The target was a HepT-like ribonuclease domain-containing protein from Klebsiella.

Target sequence: NADKNRDLIYGTFMNSFRMLERKLGMLYSSIYNNRVVNKLANEQQINSKKIKVHVPISRMLRDLVSSGIIDPYFGEEISSIIRYRNALVHTTETDPSQKMVDRISIVIEKINGIFREQFPDFINK

Starting minibinder sequence: MSIRELLREAAEAFIEDDNEKVIKAAEEILKRSDEISDEIREMVEFILKTLKSGGEISPEDQGKIARAFAVAAKNA

The two are predicted to dock like this:
């Protein structure tokens, strides 16, 4: 019974973490794709191959914080969730926590809000 | 409903991860293909093909498309 509950919380957290990754990726791509296109336009010598950029979640987060899109306090909250996920996956000493499932749900909704802020004239009307 | 409002609805549905709403809005936008650019039409067709087949739109594509829809709606 306790093992069943542990497995359920683990699975729920991991599904929510995948959603967090998707939300950060969506936000990151909406902002930084113009920079990649501008860089390629300035460097005409790379037009023979399309560049597929896969950016790890920690790098996406650092870039979003440094640009001011995500404030540092919220950035640290996301970082702590990433560290928790890494501990959960790589050790047997970290237990799945319903509190972390609840936290990540709140974080996801905050990211949705940040995305909407990038397009205020569009989404708010 | 205006094409501007349909494009806004599609972008909001992307934010909410509501595939049913995305498909519905995309179908309505496609019915009015003469009111959108070829670029937007191709994106709408890609969305419909991918989602109706049970596929998933990558976060990279989702961000690009949402931005394109927002720009198109603002200019419409």
């Amino acid at each position: 019974n306790a093992d069943k509950n542990r497995d359920l919380i683990y699975g729920t957290f991991m599904n929510s973490f995948r959603m967090l990754e998707r939300k950060l990726g969506m936000l990151y791509s909406s902002i930084y794709n113009n920079r990649v296109v501008n860089k390629l336009a300035n460097e005409q010598q790379i037009n023979s191959k399309k560049i597929k950029v896969h950016v790890p979640i920690s790098r996406m987060l650092r870039d979003l914080v440094s640009s001011g899109i995500i404030d540092p306090y919220f950035g640290e909250e996301i970082s702590s969730i990433i560290r928790y996920r890494n501990a959960l996956v790589h050790t047997t000493e970290t237990d799945p926590s319903q509190k972390m499932v609840d936290r990540i749900s709140i974080v996801i909704e905050k990211i949705n809000g940040i995305f909407r802020e990038q397009f205020p004239d569009f989404i708010n009307k | 409903m205006s094409i501007r409002e349909l494009l806004r609805e599609a972008a909001e549905a992307f934010i909410e991860d509501d595939n049913e709403k995305v498909i519905k809005a995309a179908e309505e936008i496609l019915k009015r293909s003469d009111e959108i650019s070829d670029e937007i039409r191709e994106m709408v067709e890609f969305i419909l093909k991918t989602l109706k087949s049970g596929g998933e739109i990558s976060p990279e594509d989702q961000g690009k498309i949402a931005r394109a829809f927002a720009v198109a709606a603002k200019n419409a």

All structures and binding effects described here were predicted by computation, and none was measured.

The first mutant carried D17->K, in a binder loop where D17 formed a salt bridge with target K23. Computed binding went down sharply, and the complex could not be modelled with confidence. Reversing the charge probably turned an attraction to K23 into a repulsion. The starting design remained the current lead.

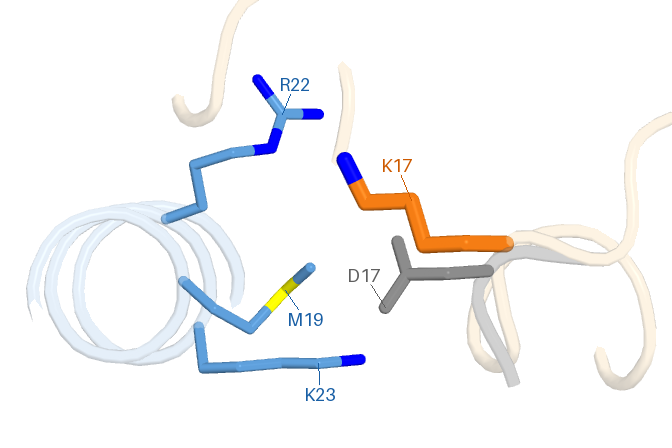
D17->K near target M19, R22 and K23, with the old side chain in gray, the new one in orange and target residues in blue. Only one of the repeated predictions is pictured each time, with dashes for its possible hydrogen bonds; the text counts only contacts that most of the models share.

The next mutant combined A11->D and K64->F. A11, in the binder's first helix, lay against target F122, and K64, in its fourth, against target N33. The pair ranked far lower and gave no reliable binding arrangement. A carboxylate pressed against an aromatic face would be costly to strip of water, though the bulky ring at 64 could also have been responsible.

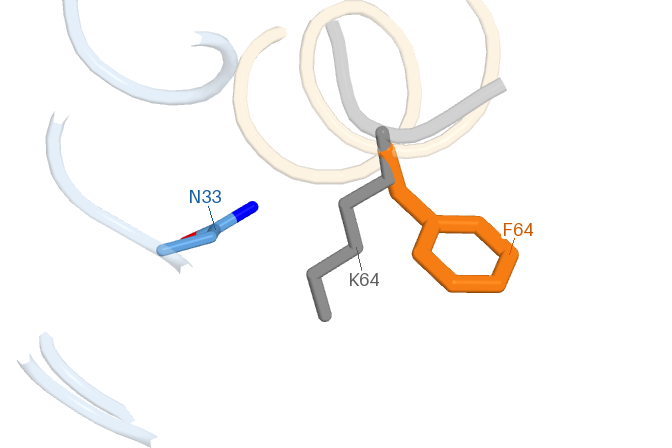
K64->F beside target N33.

E12->Q and F14->W were made together in the first helix, where E12 had a salt bridge to target R116 and F14 only grazed target K23 and M26. They were predicted to diminish binding greatly, leaving the binder's placement uncertain. Glutamine gave up the charge that paired with R116, and tryptophan may have been hard to accommodate, but the two effects could not be separated.

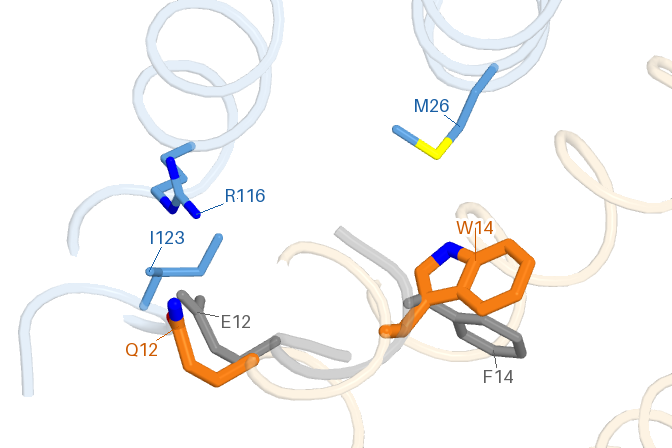
E12->Q and F14->W with target M26, R116 and I123.

In the fourth helix, A66->G altered a residue resting on target F115, and K74->R one that brushed target D121. This mutant ranked much lower, with no trustworthy model of the complex. Arginine preserved the positive charge, so suspicion fell more on glycine, which removes a nonpolar contact and tends to loosen a helix. Neither mutation was tested alone.

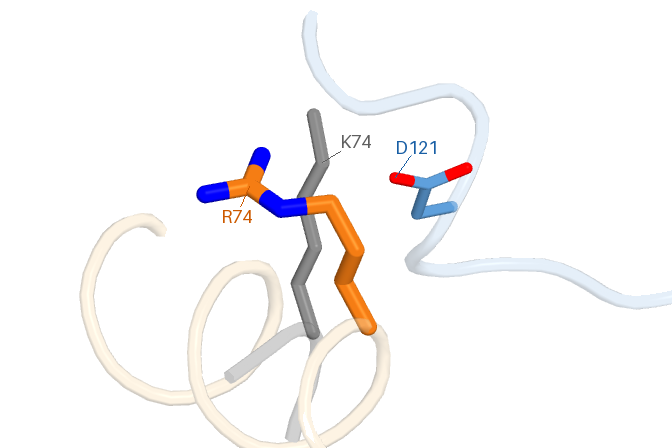
K74->R next to target D121.

K64->V, on its own, replaced the lysine lying against target N33. Computed binding went up. V64 kept that contact and added target V37, while binder E60 gained a hydrogen bond to the backbone of target S29. A short, branched, nonpolar side chain seemed to suit the surface around V37 better than a long charged one. This mutant became the current lead.

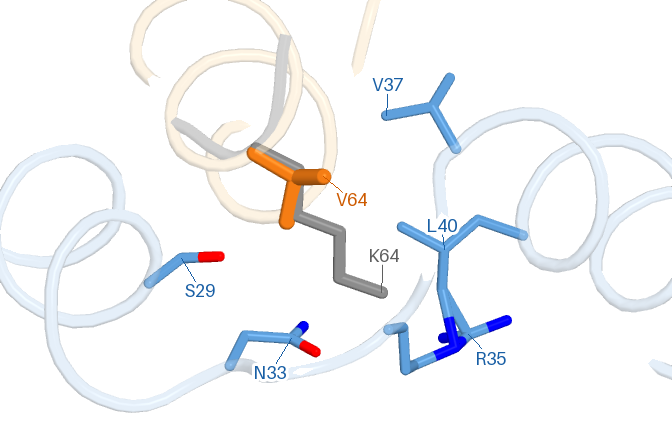
K64->V among target S29, N33, R35, V37 and L40.

E16->S and E56->K followed. In the current lead, E16 formed a salt bridge with target R116, and E56 lay along target R22 and paired with its charge. The mutant ranked lower. S16 hardly reached R116, K56 had no lasting contact with the target, and binder R8 came away from target K125. Losing acidic partners for these arginines was the likely cost.

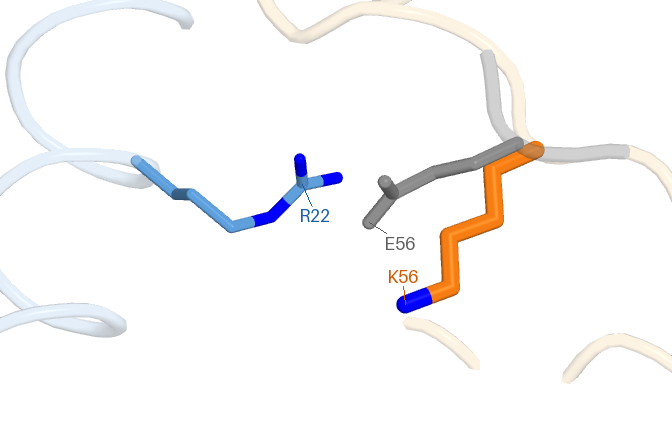
E56->K beside target R22.

F46->A removed a ring from the binder's third helix that had no consistent contact with the target. The mutation was predicted to diminish binding. A46 just touched target I46, which binder T50 and I57 now contacted too, and binder D61 paired with target R35. Meanwhile, binder R8 lost its contact with target K125, and binder E56 no longer lay along target R22. The phenylalanine may have supported the binder's shape or seating in a way the added contacts could not replace.

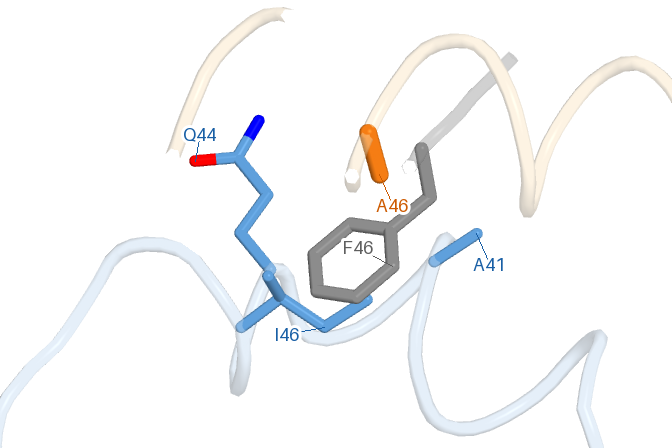
F46->A with target A41, Q44 and I46.

Another mutant paired E39->V, in a loop where E39 leaned on target V36, with D61->S, in the fourth helix where D61 skimmed target L40. Computed binding fell steeply. V39 made only a glancing contact with target V37, and S61 with target I51. Both mutations removed negative charge facing a lysine- and arginine-rich part of the target, but the contacts alone did not explain so large a drop.

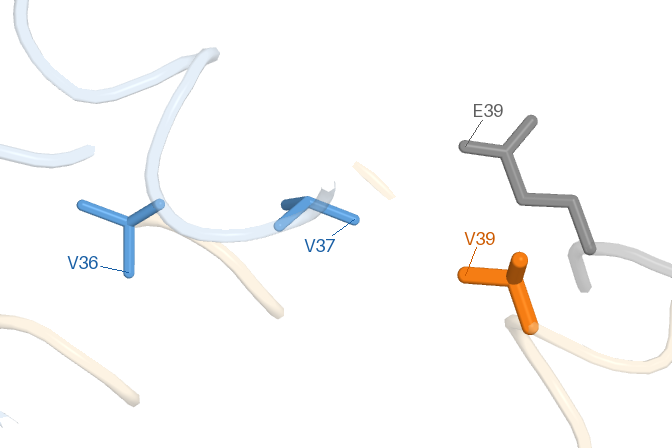
E39->V near target V36 and V37.

D17->G was combined with G63->S. D17 held the salt bridge to target K23, and G63 sat in light contact with target M26, S29 and S30. The mutant ranked far below the current lead, and no dependable complex emerged. As with D17->K, the acidic partner of K23 was gone. Serine may also have crowded a spot where glycine let the helices approach closely.

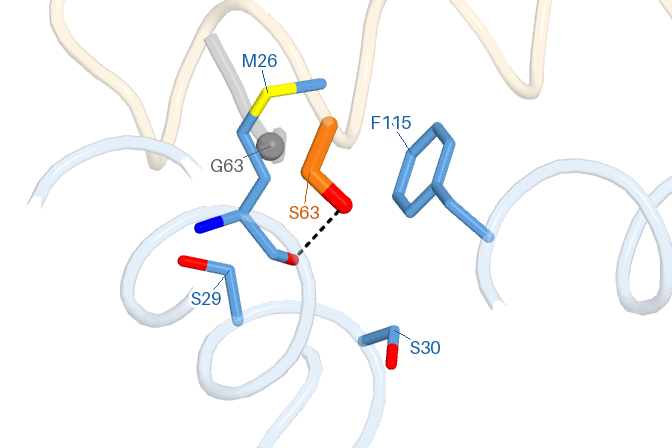
G63->S with target M26, S29, S30 and F115.

E12->L and E39->N came next. In the current lead's model, E12 had no persistent target contact, while E39 rested on target V36. Computed binding went down. L12 reached target F122, N39 shifted to target N38, and binder D61 paired with target R35. However, binder R8 lost target K125 and binder I15 lost target N112. The new nonpolar contact apparently did not make up for those losses or for the removed charges.

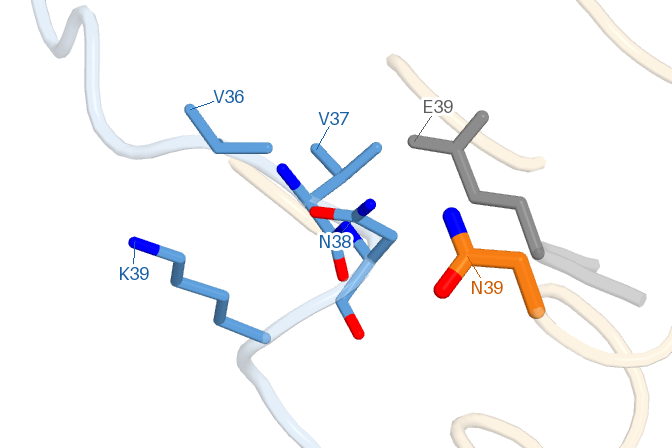
E39->N beside target V36, V37, N38 and K39.

D61->E lengthened, by one methylene, an acidic side chain that lightly touched target L40. It ranked lower. E61 only brushed target K49, and contacts disappeared between binder I15 and target F122 and between binder V64 and target N33. Since the charge was unchanged, length or shape seemed to matter here, perhaps by affecting how the whole binder sat.

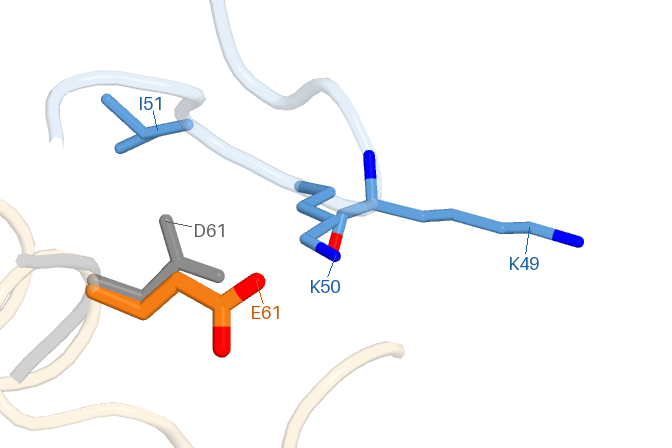
D61->E near target K49, K50 and I51.

E42->Y changed a third-helix residue that grazed target N38, and V64->L changed the valine seated against target N33 and V37. Together they were predicted to diminish binding. Y42 found no steady partner, and L64 lost V37, making only faint contact with target N33 and N34. This suggested that position 64 needed valine's compact shape as well as its nonpolar character, although the tyrosine may have contributed.

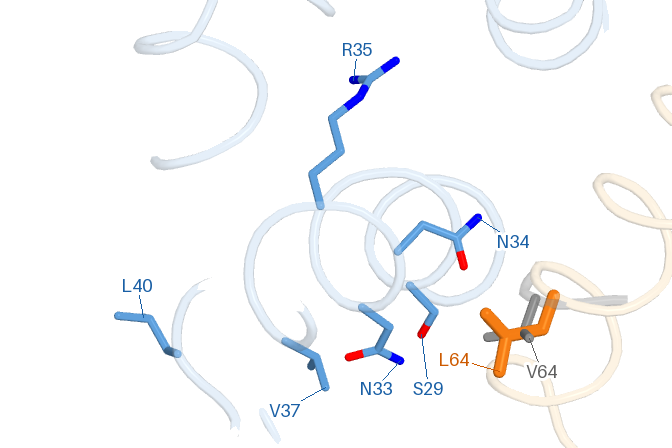
V64->L among target S29, N33, N34, R35, V37 and L40.

P59->V and E60->Y altered the start of the fourth helix, where P59 nestled against target R22 and G25 and E60 hydrogen-bonded to the backbone of target S29. Computed binding dropped heavily, and the binder could not be placed reliably. Proline and glutamate both suit the first turn of a helix, so replacing them may have disturbed the local structure as well as the contacts.

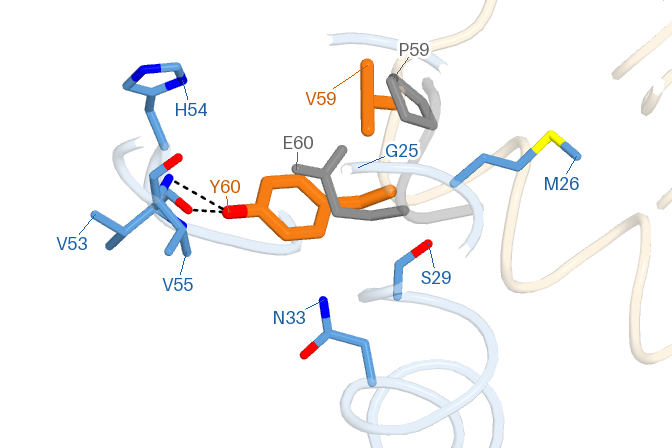
P59->V and E60->Y with target G25, M26, S29 and N33.

E42->P and I47->A both lay in the third helix. E42 had a slight contact with target N38, and I47 had no regular partner on the target. The mutant ranked higher. Neither new residue held a stable target contact, but binder R4 gained a salt bridge to target D121, and binder D17 lay against target R22 and paired with it, while binder E56 lost its close fit along R22. The benefit was probably indirect, through a small change in the binder's shape, and could not be assigned to either mutation. Both were carried into the current lead, alongside V64.

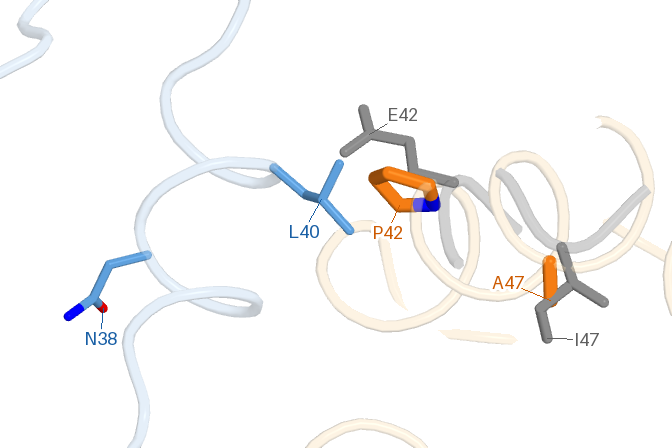
E42->P and I47->A with target N38 and L40.

R4->H was then tried with A66->L. R4 held the new salt bridge to target D121, and A66 rested on target F115. The pair was predicted to diminish binding severely, and the modelled complex was unreliable. Histidine is shorter and mostly uncharged, so it was unlikely to keep the bridge. Leucine's branched shape may also have fitted poorly against F115.

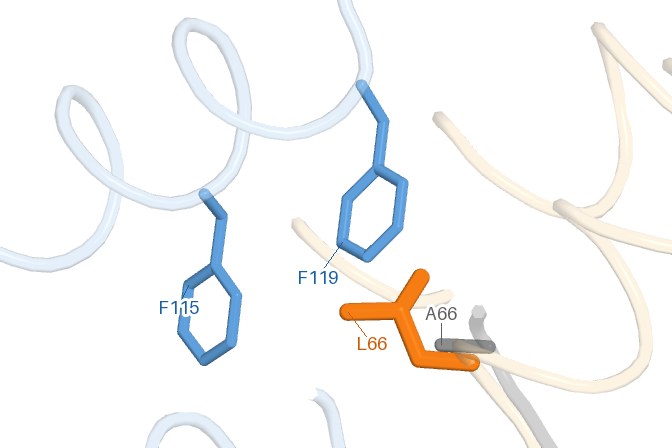
A66->L beside target F115 and F119.

I15->L and D61->L made up another mutant. I15 touched target N112, F115 and F122 and made a backbone hydrogen bond to target K23, while D61 lay against target V36. This one ranked far lower. L15 kept the hydrogen bond and F115 but exchanged N112 and F122 for target R116. L61 contacted target I46 and I51 instead of V36, and binder D17 no longer lay along target R22. Moving the side-chain branch at 15 may have spoiled the fit, though every earlier replacement of D61 had also come with a lower rank.

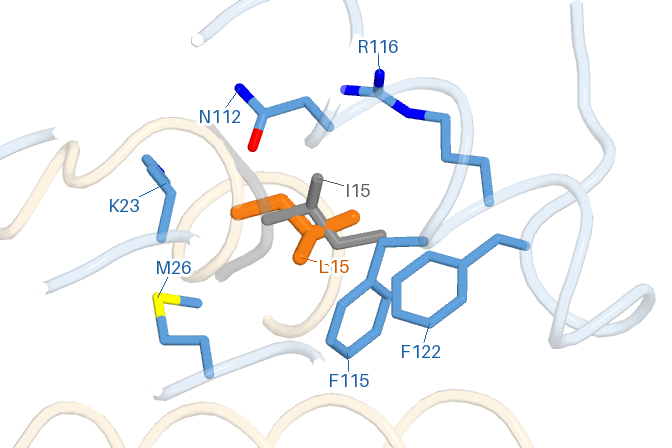
I15->L among target K23, M26, N112, F115, R116 and F122.

R8->G and A66->F were made together, with R8 lying across target F122 and A66 against target F115. They were predicted to boost binding. G8 only skimmed target F122 and N124, but F66 reached target M26, F115, F119 and F122. Binder I15 added target R116, and binder E56 paired with target R18. Binder R4 traded its salt bridge for a hydrogen bond to the backbone of target D121, and binder D17 let go of target R22. A flat ring joining this largely aromatic patch was the likeliest source of the gain, although A66->F was never tested without R8->G. Both mutations were kept.

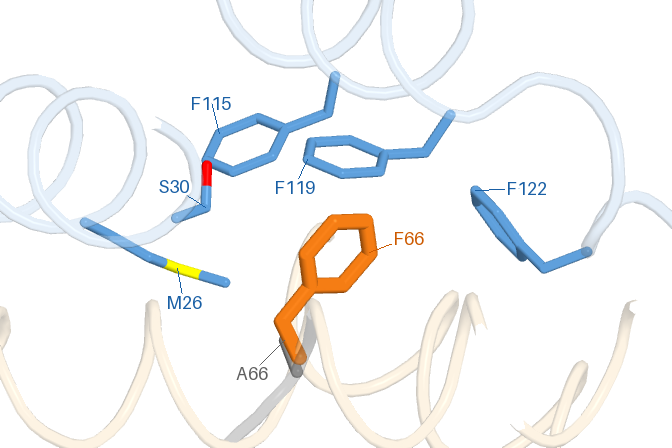
A66->F among target M26, S30, F115, F119 and F122.

That mutant was the best design overall. It carried R8->G, E42->P, I47->A, K64->V and A66->F, ranked far higher than the start, and had a confidently predicted interface.

Final sequence: MSIRELLGEAAEAFIEDDNEKVIKAAEEILKRSDEISDEIRPMVEFALKTLKSGGEISPEDQGVIFRAFAVAAKNA

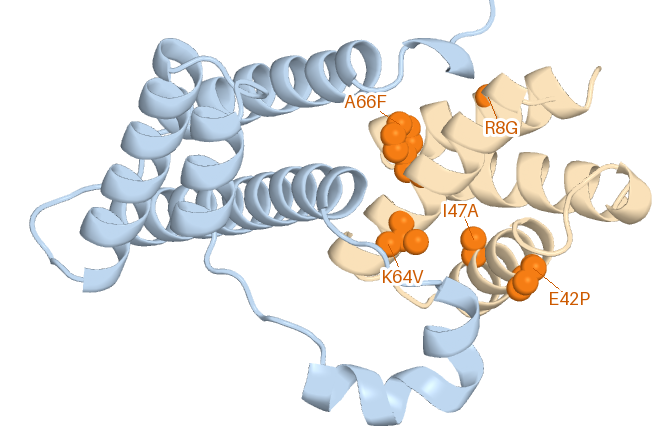
The final complex, with the target in pale blue, the binder in pale orange and side chains that differ from the start as orange spheres.

The predictions favored a binder that covered the target's nonpolar patch of M26, F115, F119 and F122. In the final design, binder F66 and I15 did much of this, with small alanines at 11, 70 and 73 against F122. Along the neighboring target surface, the preferred binder residues were proline at 59 against R22 and G25, glycine at 63 near S29 and S30, and a compact valine at 64 against N33 and V37.

Around that core, the predictions favored complementary charges. Binder E12 paired with target R116, D17 with K23, E56 with R18 and R22, and K74 with D121. Hydrogen bonds ran from binder Q62 to target R22, and from binder R4 and R67 to the target's backbone. Aspartate at 61 and phenylalanine at 46 were also preferred, despite their modest direct contacts.

The clearest changes to avoid were a positive charge at 17, a longer acid at 61 and trimming 46 to alanine, each of which lowered computed binding alone. Paired mutations argued less directly against removing the other acidic side chains, placing a charge at 11, enlarging 64, or using glycine or leucine at 66. Leucine appeared only in lower-ranking mutants at 15, 64 and 66, suggesting that this target rewarded the shape of a nonpolar side chain as well as its hydrophobicity.